# Shaping a minibinder against CcmA

A loop phenylalanine sits at the centre of this site on CcmA, the ATP-binding protein of a heme exporter from Bacillaceae. Other aromatic residues and leucines surround it, with lysines farther out. A 77-residue minibinder lays two helices across this surface.

Target sequence: MKELGNMLELRNMTKTLGDKLVLRNITLTLEKGEILAVIGPNGAGKSTFFKCTVGLLQPTSGEIYLNGKLVKKNSAEMKQRIGFLGHESFLYNNLSPLENLKFYGKLYKVKDLETKANELLKEVGLYLFRDIPIRSFSRGMMQRLAIARVLLPDPEILMLDEPHTGLDQEAVALLNTIILKKRESGTSILIISHDFEQVQALADRAAVLRKGKIVSAKRLGGEVSMAELKQWYEAEVKGT

Starting binder sequence: MSEENKIIVKELEKLIELIQEDLEEALRIIKETLDRLEKNPNVSEEVADSFRELGRDVIEAHMQMIDQVEEIIDELR

Predicted starting complex, target first:
Amino acid sequence: MKELGNMLELRNMTKTLGDKLVLRNITLTLEKGEILAVIGPNGAGKSTFFKCTVGLLQPTSGEIYLNGKLVKKNSAEMKQRIGFLGHESFLYNNLSPLENLKFYGKLYKVKDLETKANELLKEVGLYLFRDIPIRSFSRGMMQRLAIARVLLPDPEILMLDEPHTGLDQEAVALLNTIILKKRESGTSILIISHDFEQVQALADRAAVLRKGKIVSAKRLGGEVSMAELKQWYEAEVKGT
Amino acid sequence: MSEENKIIVKELEKLIELIQEDLEEALRIIKETLDRLEKNPNVSEEVADSFRELGRDVIEAHMQMIDQVEEIIDELR
Repeated sequence: MKELGNMLELRNMTKTLGDKLVLRNITLTLEKGEILAVIGPNGAGKSTFFKCTVGLLQPTSGEIYLNGKLVKKNSAEMKQRIGFLGHESFLYNNLSPLENLKFYGKLYKVKDLETKANELLKEVGLYLFRDIPIRSFSRGMMQRLAIARVLLPDPEILMLDEPHTGLDQEAVALLNTIILKKRESGTSILIISHDFEQVQALADRAAVLRKGKIVSAKRLGGEVSMAELKQWYEAEVKGT
Repeated sequence: MSEENKIIVKELEKLIELIQEDLEEALRIIKETLDRLEKNPNVSEEVADSFRELGRDVIEAHMQMIDQVEEIIDELR
């Protein structure tokens, strides 16, 4: 079935930084409507993997396919289909949440912008603060607004780099609600994480990145216990 | 890590801060200009679209500069 195929496919994606081979023939798929978590130890190449996948770094070699079509890095088509949230929020600190969303919405020609921006602010719990400049926002409030910014163009693929880091439990719960709702609406989601609790709660599948390679992947489906997840991870990271 | 590499990394971290400050100023200018272009009946939609594309390219260029500097820092560590 063509519509049941992969949304994103990485084929032999390799990245060298100087003389160091950081990513080693990464082959990985993201299925349509799937939440895939990529986990691994520090130094495994997770940040480089994320940056290459979203187009912020150019891979040394390999191919990226979107919905079965080979795409070039930095293509306008790729940029419109992928929403990503990395370390930088890319928000203008002198603007309010509503002003930030309207600015980005105008820049990307988002339809029905006023309505969509207000709806997103309600979804991320910032509607009551919509007119207050964000300079005073907590880290959790900034992250929620950054998520709203990324969702504004209604991307087909959402890529999140350690999205739970620095958030209190209430903000984590809200973020997870948003992620699960987008998956239910058909969005495909790739999450880089080291937080096994969040991986177990969210992911349909997890893949282990170790020393620049995807060494294993496991279907979770909400039926794998925390103990099983950790045991599998430890086995794959320690690898004989 | 050599002591010289530690010094270089600190200077590169200052360069990242400068790029981030420049991005904030660029965002301000882009927003003000886009707001004026949208209100001006003498500006075609084609000109406004060209400016939107420029605005997106400026933002992306800052992202890429930060990533490139971080890449150099990683090599030194």

All structures and effects on binding described here are computed, with none measured experimentally. Each mutant is made from and compared with the baseline, the best design so far. Substitutions are always in the binder, and target residues are marked as such.

## The aromatic patch and the interface edges

Is E24K+E60Y worth pursuing for binding?

Prediction: No, it binds worse. In the starting design, E24 on helix 1 rests against target Y92 and hydrogen-bonds to target N93, while E60 on helix 2 forms a salt bridge with target K79. The mutant cannot be placed reliably on the target, so its contacts offer no explanation.

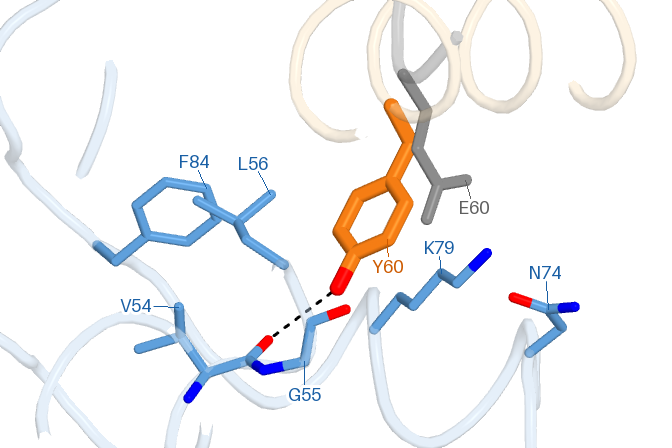
E60Y near target L56, K79 and F84, with the old side chain gray, the new one orange and target residues blue. The close-ups each come from a single predicted structure, whose polar contacts are dashed; the description keeps to bonds found in a majority of the models.

Is L27F+E75Y beneficial, detrimental or neutral?

Prediction: Strongly beneficial, and this becomes the baseline. On helix 1, F27 keeps the leucine's contacts with target Y92 and F103 and adds target L91. On helix 2, E75 only grazes the target, whereas Y75 lies against target L17 and K20 and hydrogen-bonds to target D19. Both rings plausibly bury more surface, but their contributions cannot be separated.

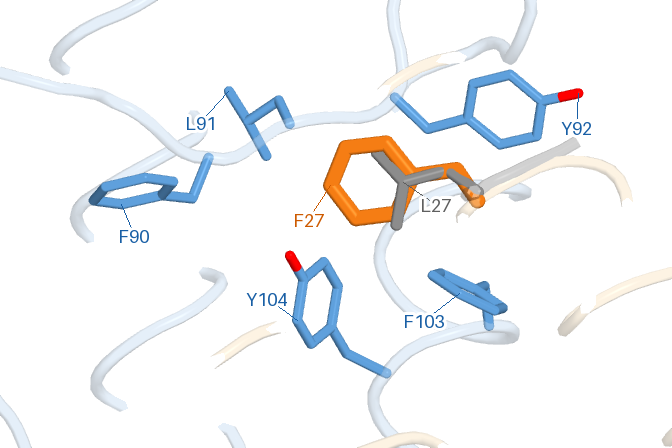
L27F among target L91, Y92 and F103.

Is F27M+L34W going to bind the target worse?

Prediction: Yes, much worse. M27 loses the ring's contact with target L91. Farther along helix 1, W34 only brushes target K106, against which L34 packs, and binder D35 loses its salt bridge to that lysine. Either substitution could be responsible.

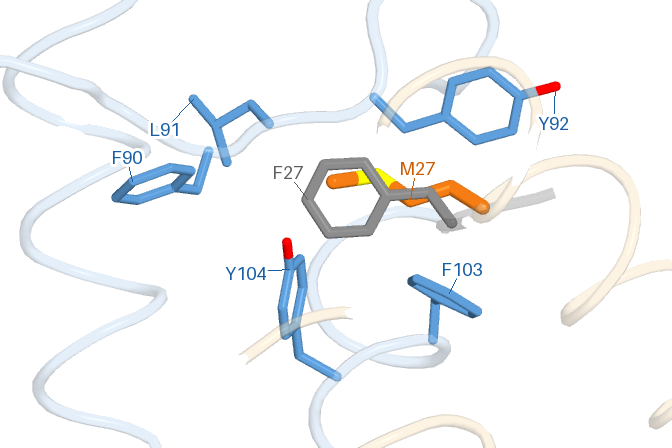
F27M among target L91, Y92 and F103.

Should E38H be avoided?

Prediction: Yes, binding drops. E38, near the end of helix 1, pairs with target K106, while histidine finds no lasting partner. A mostly uncharged side chain is probably a poor replacement for an acid beside this lysine.

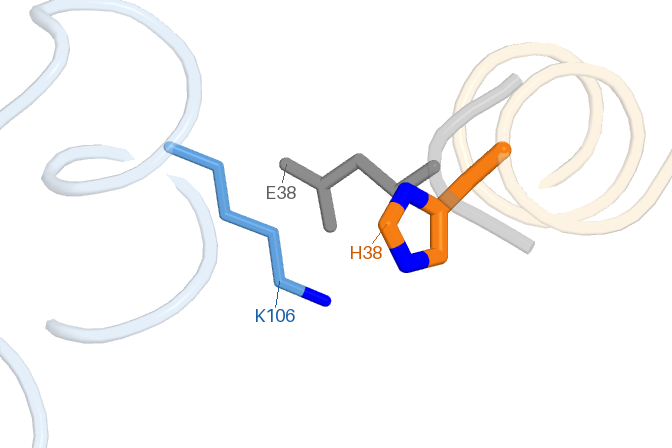
E38H beside target K106.

Is Y75K worth pursuing for binding?

Prediction: No, it binds worse. Lysine gives up the tyrosine's packing against target L17 and K20 and its hydrogen bond to target D19, forming nothing stable in return. This single substitution suggests that the tyrosine helps anchor the end of helix 2.

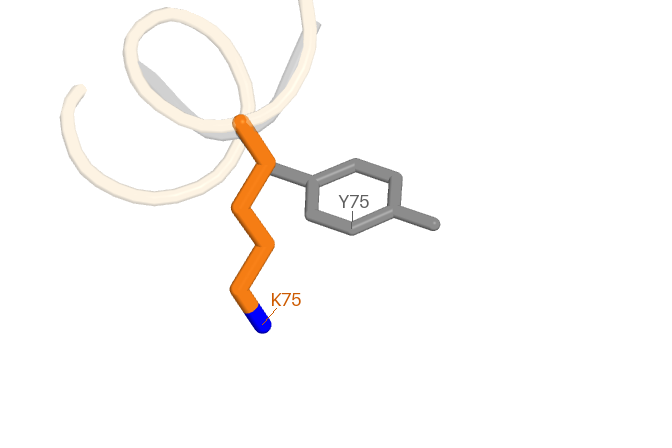
Y75K, with the old binder overlaid on the new pose and no target residue near enough to draw.

Which label fits F27K+D67A: beneficial, detrimental or neutral?

Prediction: Strongly detrimental. K27 loses the contacts with target L91, Y92 and F103, A67 loses those with target K51 and L56, and the binder shifts position. A charge facing the aromatic patch is a plausible cause, though this pair alone cannot establish it.

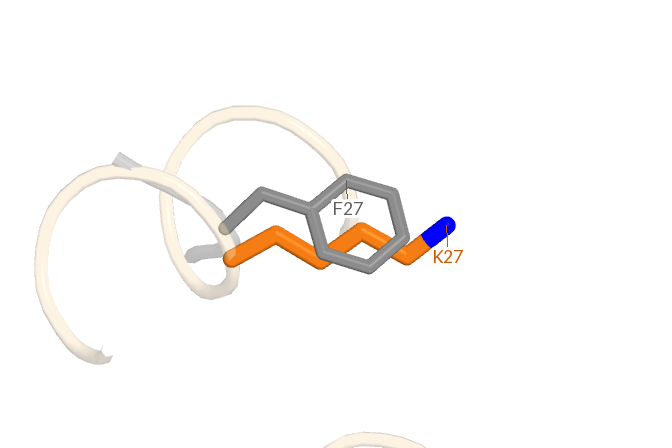
F27K, with the old binder overlaid on the new pose and no target residue within drawing range.

## The leucine patch and nearby lysines

Is D67A alone going to bind the target worse?

Prediction: No, much better, and it joins the baseline. D67 on helix 2 touches target K51 and L56 and forms a salt bridge with the lysine. Alanine sacrifices the bridge but keeps both neighbours and adds target L57, while binder F27 gains target F90. A small nonpolar group seems to suit this spot, which also points to F27K as the problem in the previous mutant.

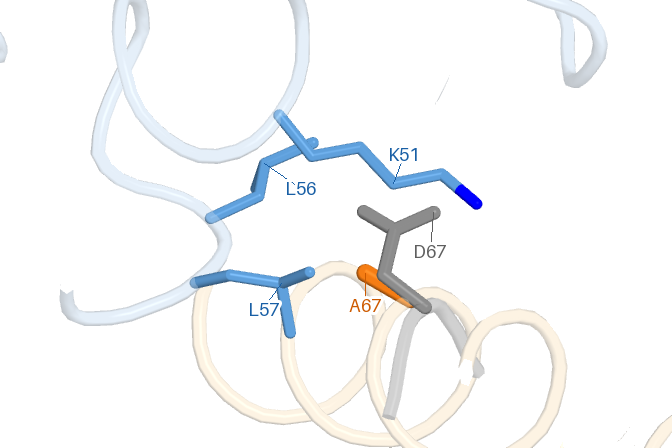
D67A beside target K51, L56 and L57.

Should Q64N+E71R be avoided?

Prediction: Yes, binding drops. On helix 2, the shorter N64 loses most of the glutamine's contact with target L56. R71 still lies against target L17 and L57 but cannot replace the glutamate's salt bridge to target K15. Either loss may matter.

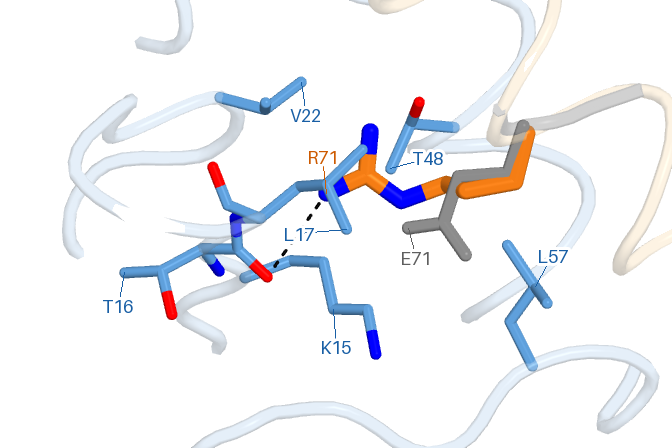
E71R near target K15, L17 and L57.

Is D35A+E71K worth pursuing for binding?

Prediction: No, it binds worse. A35 on helix 1 removes a salt bridge to target K106. K71 preserves the packing against target L17 and L57 but puts a positive charge beside target K15, the glutamate's partner. Both charge reversals at binder position 71 accompany a decline, though neither is tested alone.

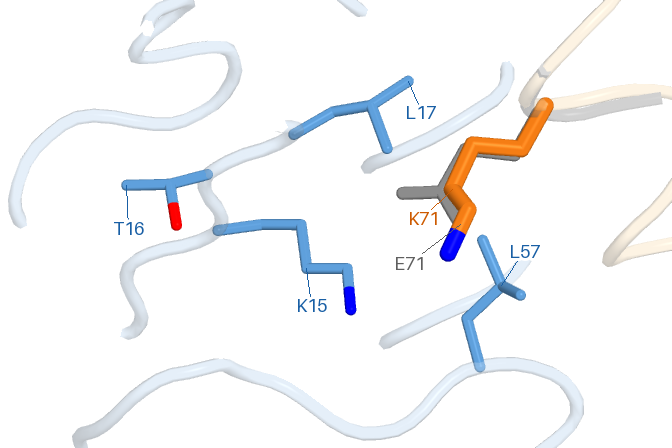
E71K near target K15, L17 and L57.

## The central face of helix 2

Is I59K+I66L beneficial, detrimental or neutral?

Prediction: Strongly detrimental. I59 rests against target F103, whereas K59 meets target Y104 and brings its charge close to target R149. L66 retains the isoleucine's contact with target F90. The lysine is the likelier cause, since burying a charge near a like charge is usually costly.

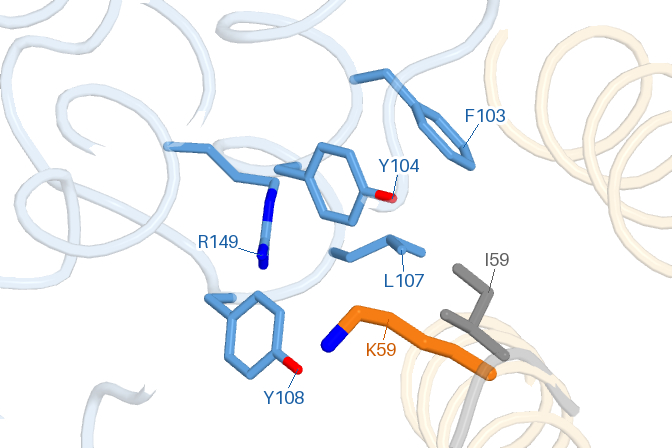
I59K among target F103, Y104 and R149.

Is E38W+A67L going to bind the target worse?

Prediction: Yes, much worse. W38 forfeits the salt bridge to target K106. L67 still touches target K51 and L56, and gains a backbone hydrogen bond with the lysine, but loses target L57. Leucine may be too bulky here, although losing the acid at binder position 38 probably contributes too.

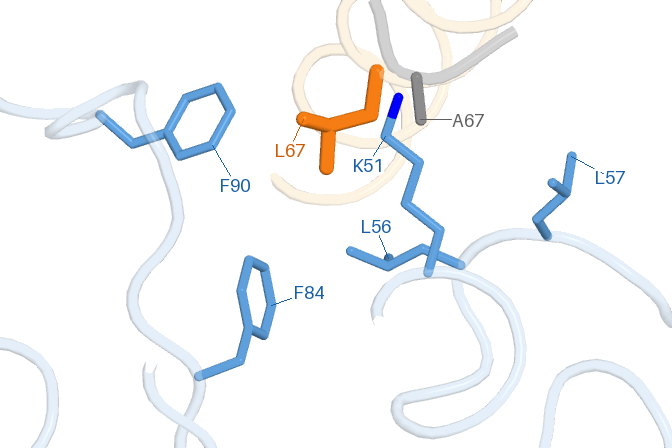
A67L near target K51, L56 and L57.

Should I59E+Y75H be avoided?

Prediction: Yes, binding drops sharply. E59 trades packing against target F103 for a salt bridge with target R149. H75 keeps target L17 but loses target K20, and binder F27 parts from target F90 and L91. Mutants with either charge at binder position 59 fare badly, suggesting a need for nonpolar packing, though each carries another substitution.

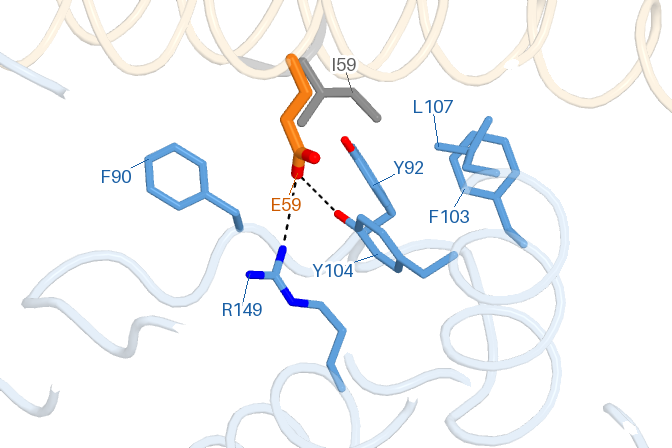
I59E among target F103, Y104 and R149.

Is E45T+M63L worth pursuing for binding?

Prediction: No, it binds worse. At the start of helix 2, T45 loses the salt bridge to target K109. M63 spans target F84 and F90, while the shorter, branched leucine reaches only the latter. Lost charge, lost reach or both could explain the decline.

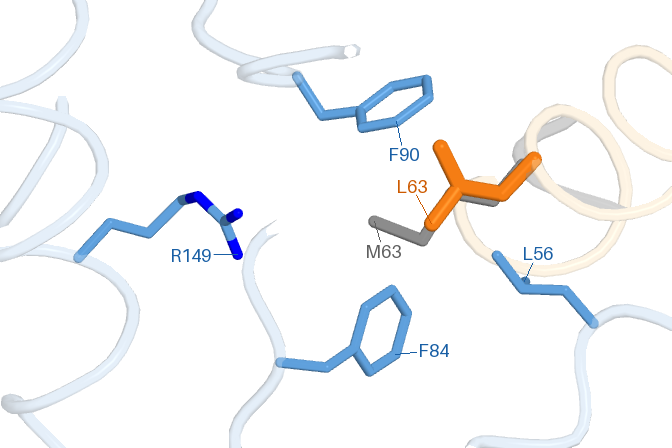
M63L near target F84 and F90.

## The aromatic surfaces and their polar borders

Which label fits E24Q+F27M: beneficial, detrimental or neutral?

Prediction: Neutral, so the baseline stays. Q24 keeps the glutamate's contacts with target Y92 and N93 and adds a hydrogen bond to the backbone of target L91. M27 loses target F90 but retains target L91, Y92 and F103. The effects may be small or may cancel. Methionine's tolerance here casts suspicion on L34W in the earlier pair, although the baselines differ.

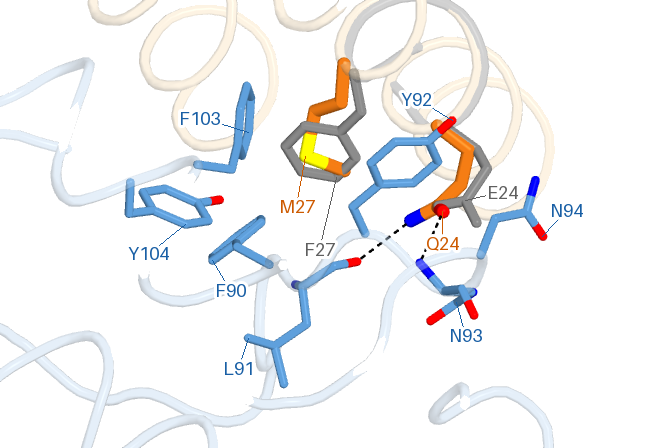
E24Q+F27M near target F90, L91, Y92 and N93.

Is L23M+E60Y going to bind the target worse?

Prediction: No, about equally, and neither substitution is kept. M23 on helix 1 touches target F90 as leucine does. Y60 exchanges the salt bridge to target K79 for added packing against target L56 and F84 and hydrogen bonds to the backbone of target V54 and G55. This seemingly even trade suggests that E24K is the liability in the first mutant.

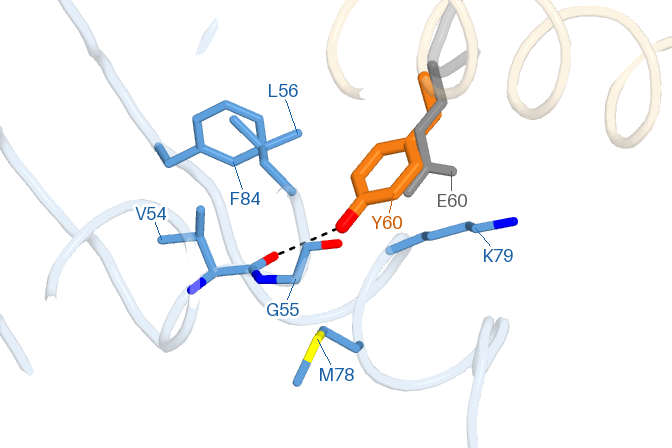
E60Y among target V54, G55, L56, K79 and F84.

Should E24Q+E60F be avoided?

Prediction: No, it boosts binding and becomes the baseline. Q24 again adds a hydrogen bond to the backbone of target L91, though it leaves target Y92. F60 gives up the salt bridge but stays against target K79 and adds target G55, L56 and F84. Binder F27 also reaches target Y104. The gain may come from the hydrogen bond, the ring's packing or both.

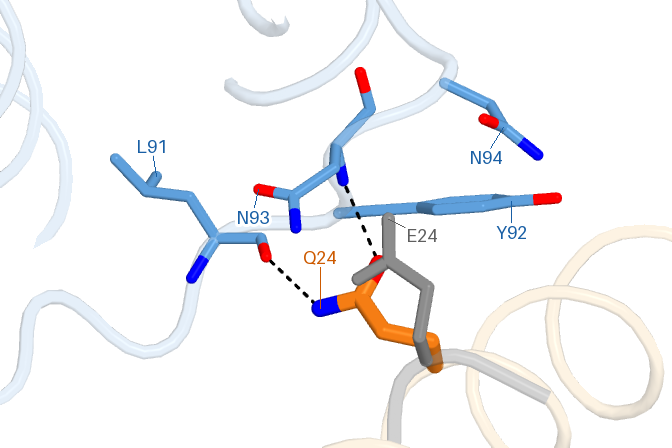
E24Q beside target L91, Y92 and N93.

Is F27K+Q64E worth pursuing for binding?

Prediction: No, it binds much worse. K27 still touches target Y92 and F103, but hydrogen bonds replace the ring's packing against target F90, L91 and Y104. E64 stays on target L56 while losing hydrogen bonds to target G55 and N74. Both mutants containing K27 fall far, consistent with a patch that tolerates charge poorly, though E64 may share the blame.

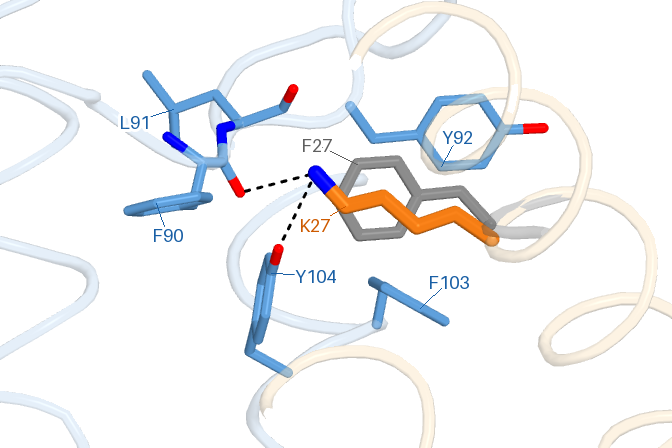
F27K among target F90, L91, Y92, F103 and Y104.

Is R56L+F60Y beneficial, detrimental or neutral?

Prediction: Neutral, so the baseline stays. Leucine at binder position 56, on helix 2, keeps the arginine's packing against target L107 and Y108 without its hydrogen bond to the target backbone. Y60 holds target K79 and F84 but loses target G55 and L56. The remaining packing may be sufficient.

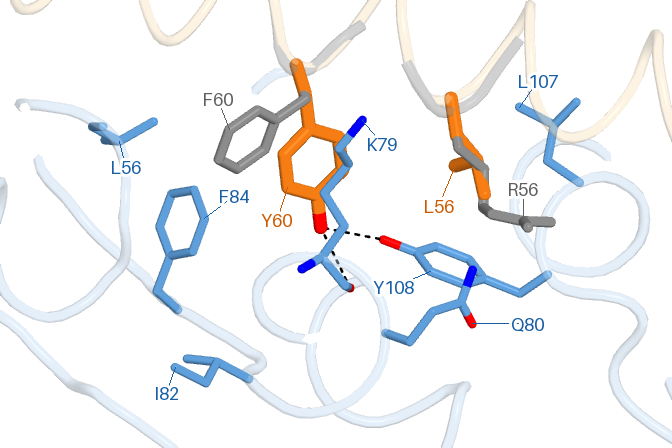
R56L+F60Y near target K79, F84, L107 and Y108.

## The whole interface

The best design overall is E24Q+L27F+E60F+D67A+E75Y, which is predicted to bind far better than the start.

Final binder sequence: MSEENKIIVKELEKLIELIQEDLQEAFRIIKETLDRLEKNPNVSEEVADSFRELGRDVIFAHMQMIAQVEEIIDYLR

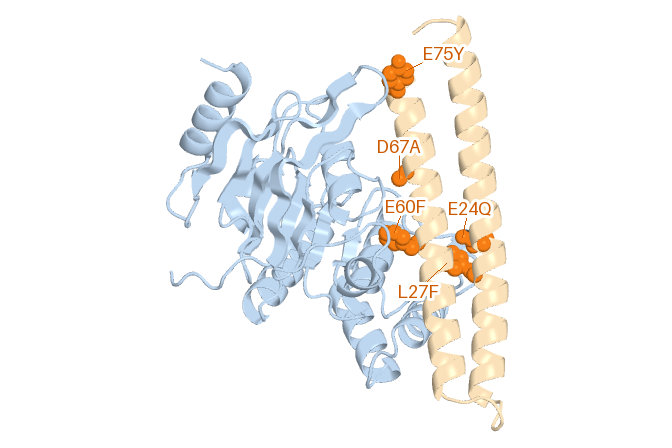
The final complex, with the target pale blue, the binder pale orange and side chains that differ from the start as orange spheres.

The predictions favor a binder with a nonpolar centre: phenylalanine at 27 for the patch around target F90 and F103, isoleucine at 59, methionine at 63 and a small alanine at 67. Phenylalanine at 60 is favored together with glutamine at 24, which hydrogen-bonds to the target backbone, as glutamine at 64 also does. Toward the edges, they favor tyrosine at 75 and acids at 35, 38, 45 and 71 facing target lysines. Single substitutions support the choices at 38, 67 and 75, while the rest are inferred from pairs.

The same predictions argue against lysine at binder positions 24, 27 and 75, either charge at 59, a positive charge at 71, and probably extra bulk at 34 or 67. This target appears to reward salt bridges around the rim and close nonpolar packing in the middle.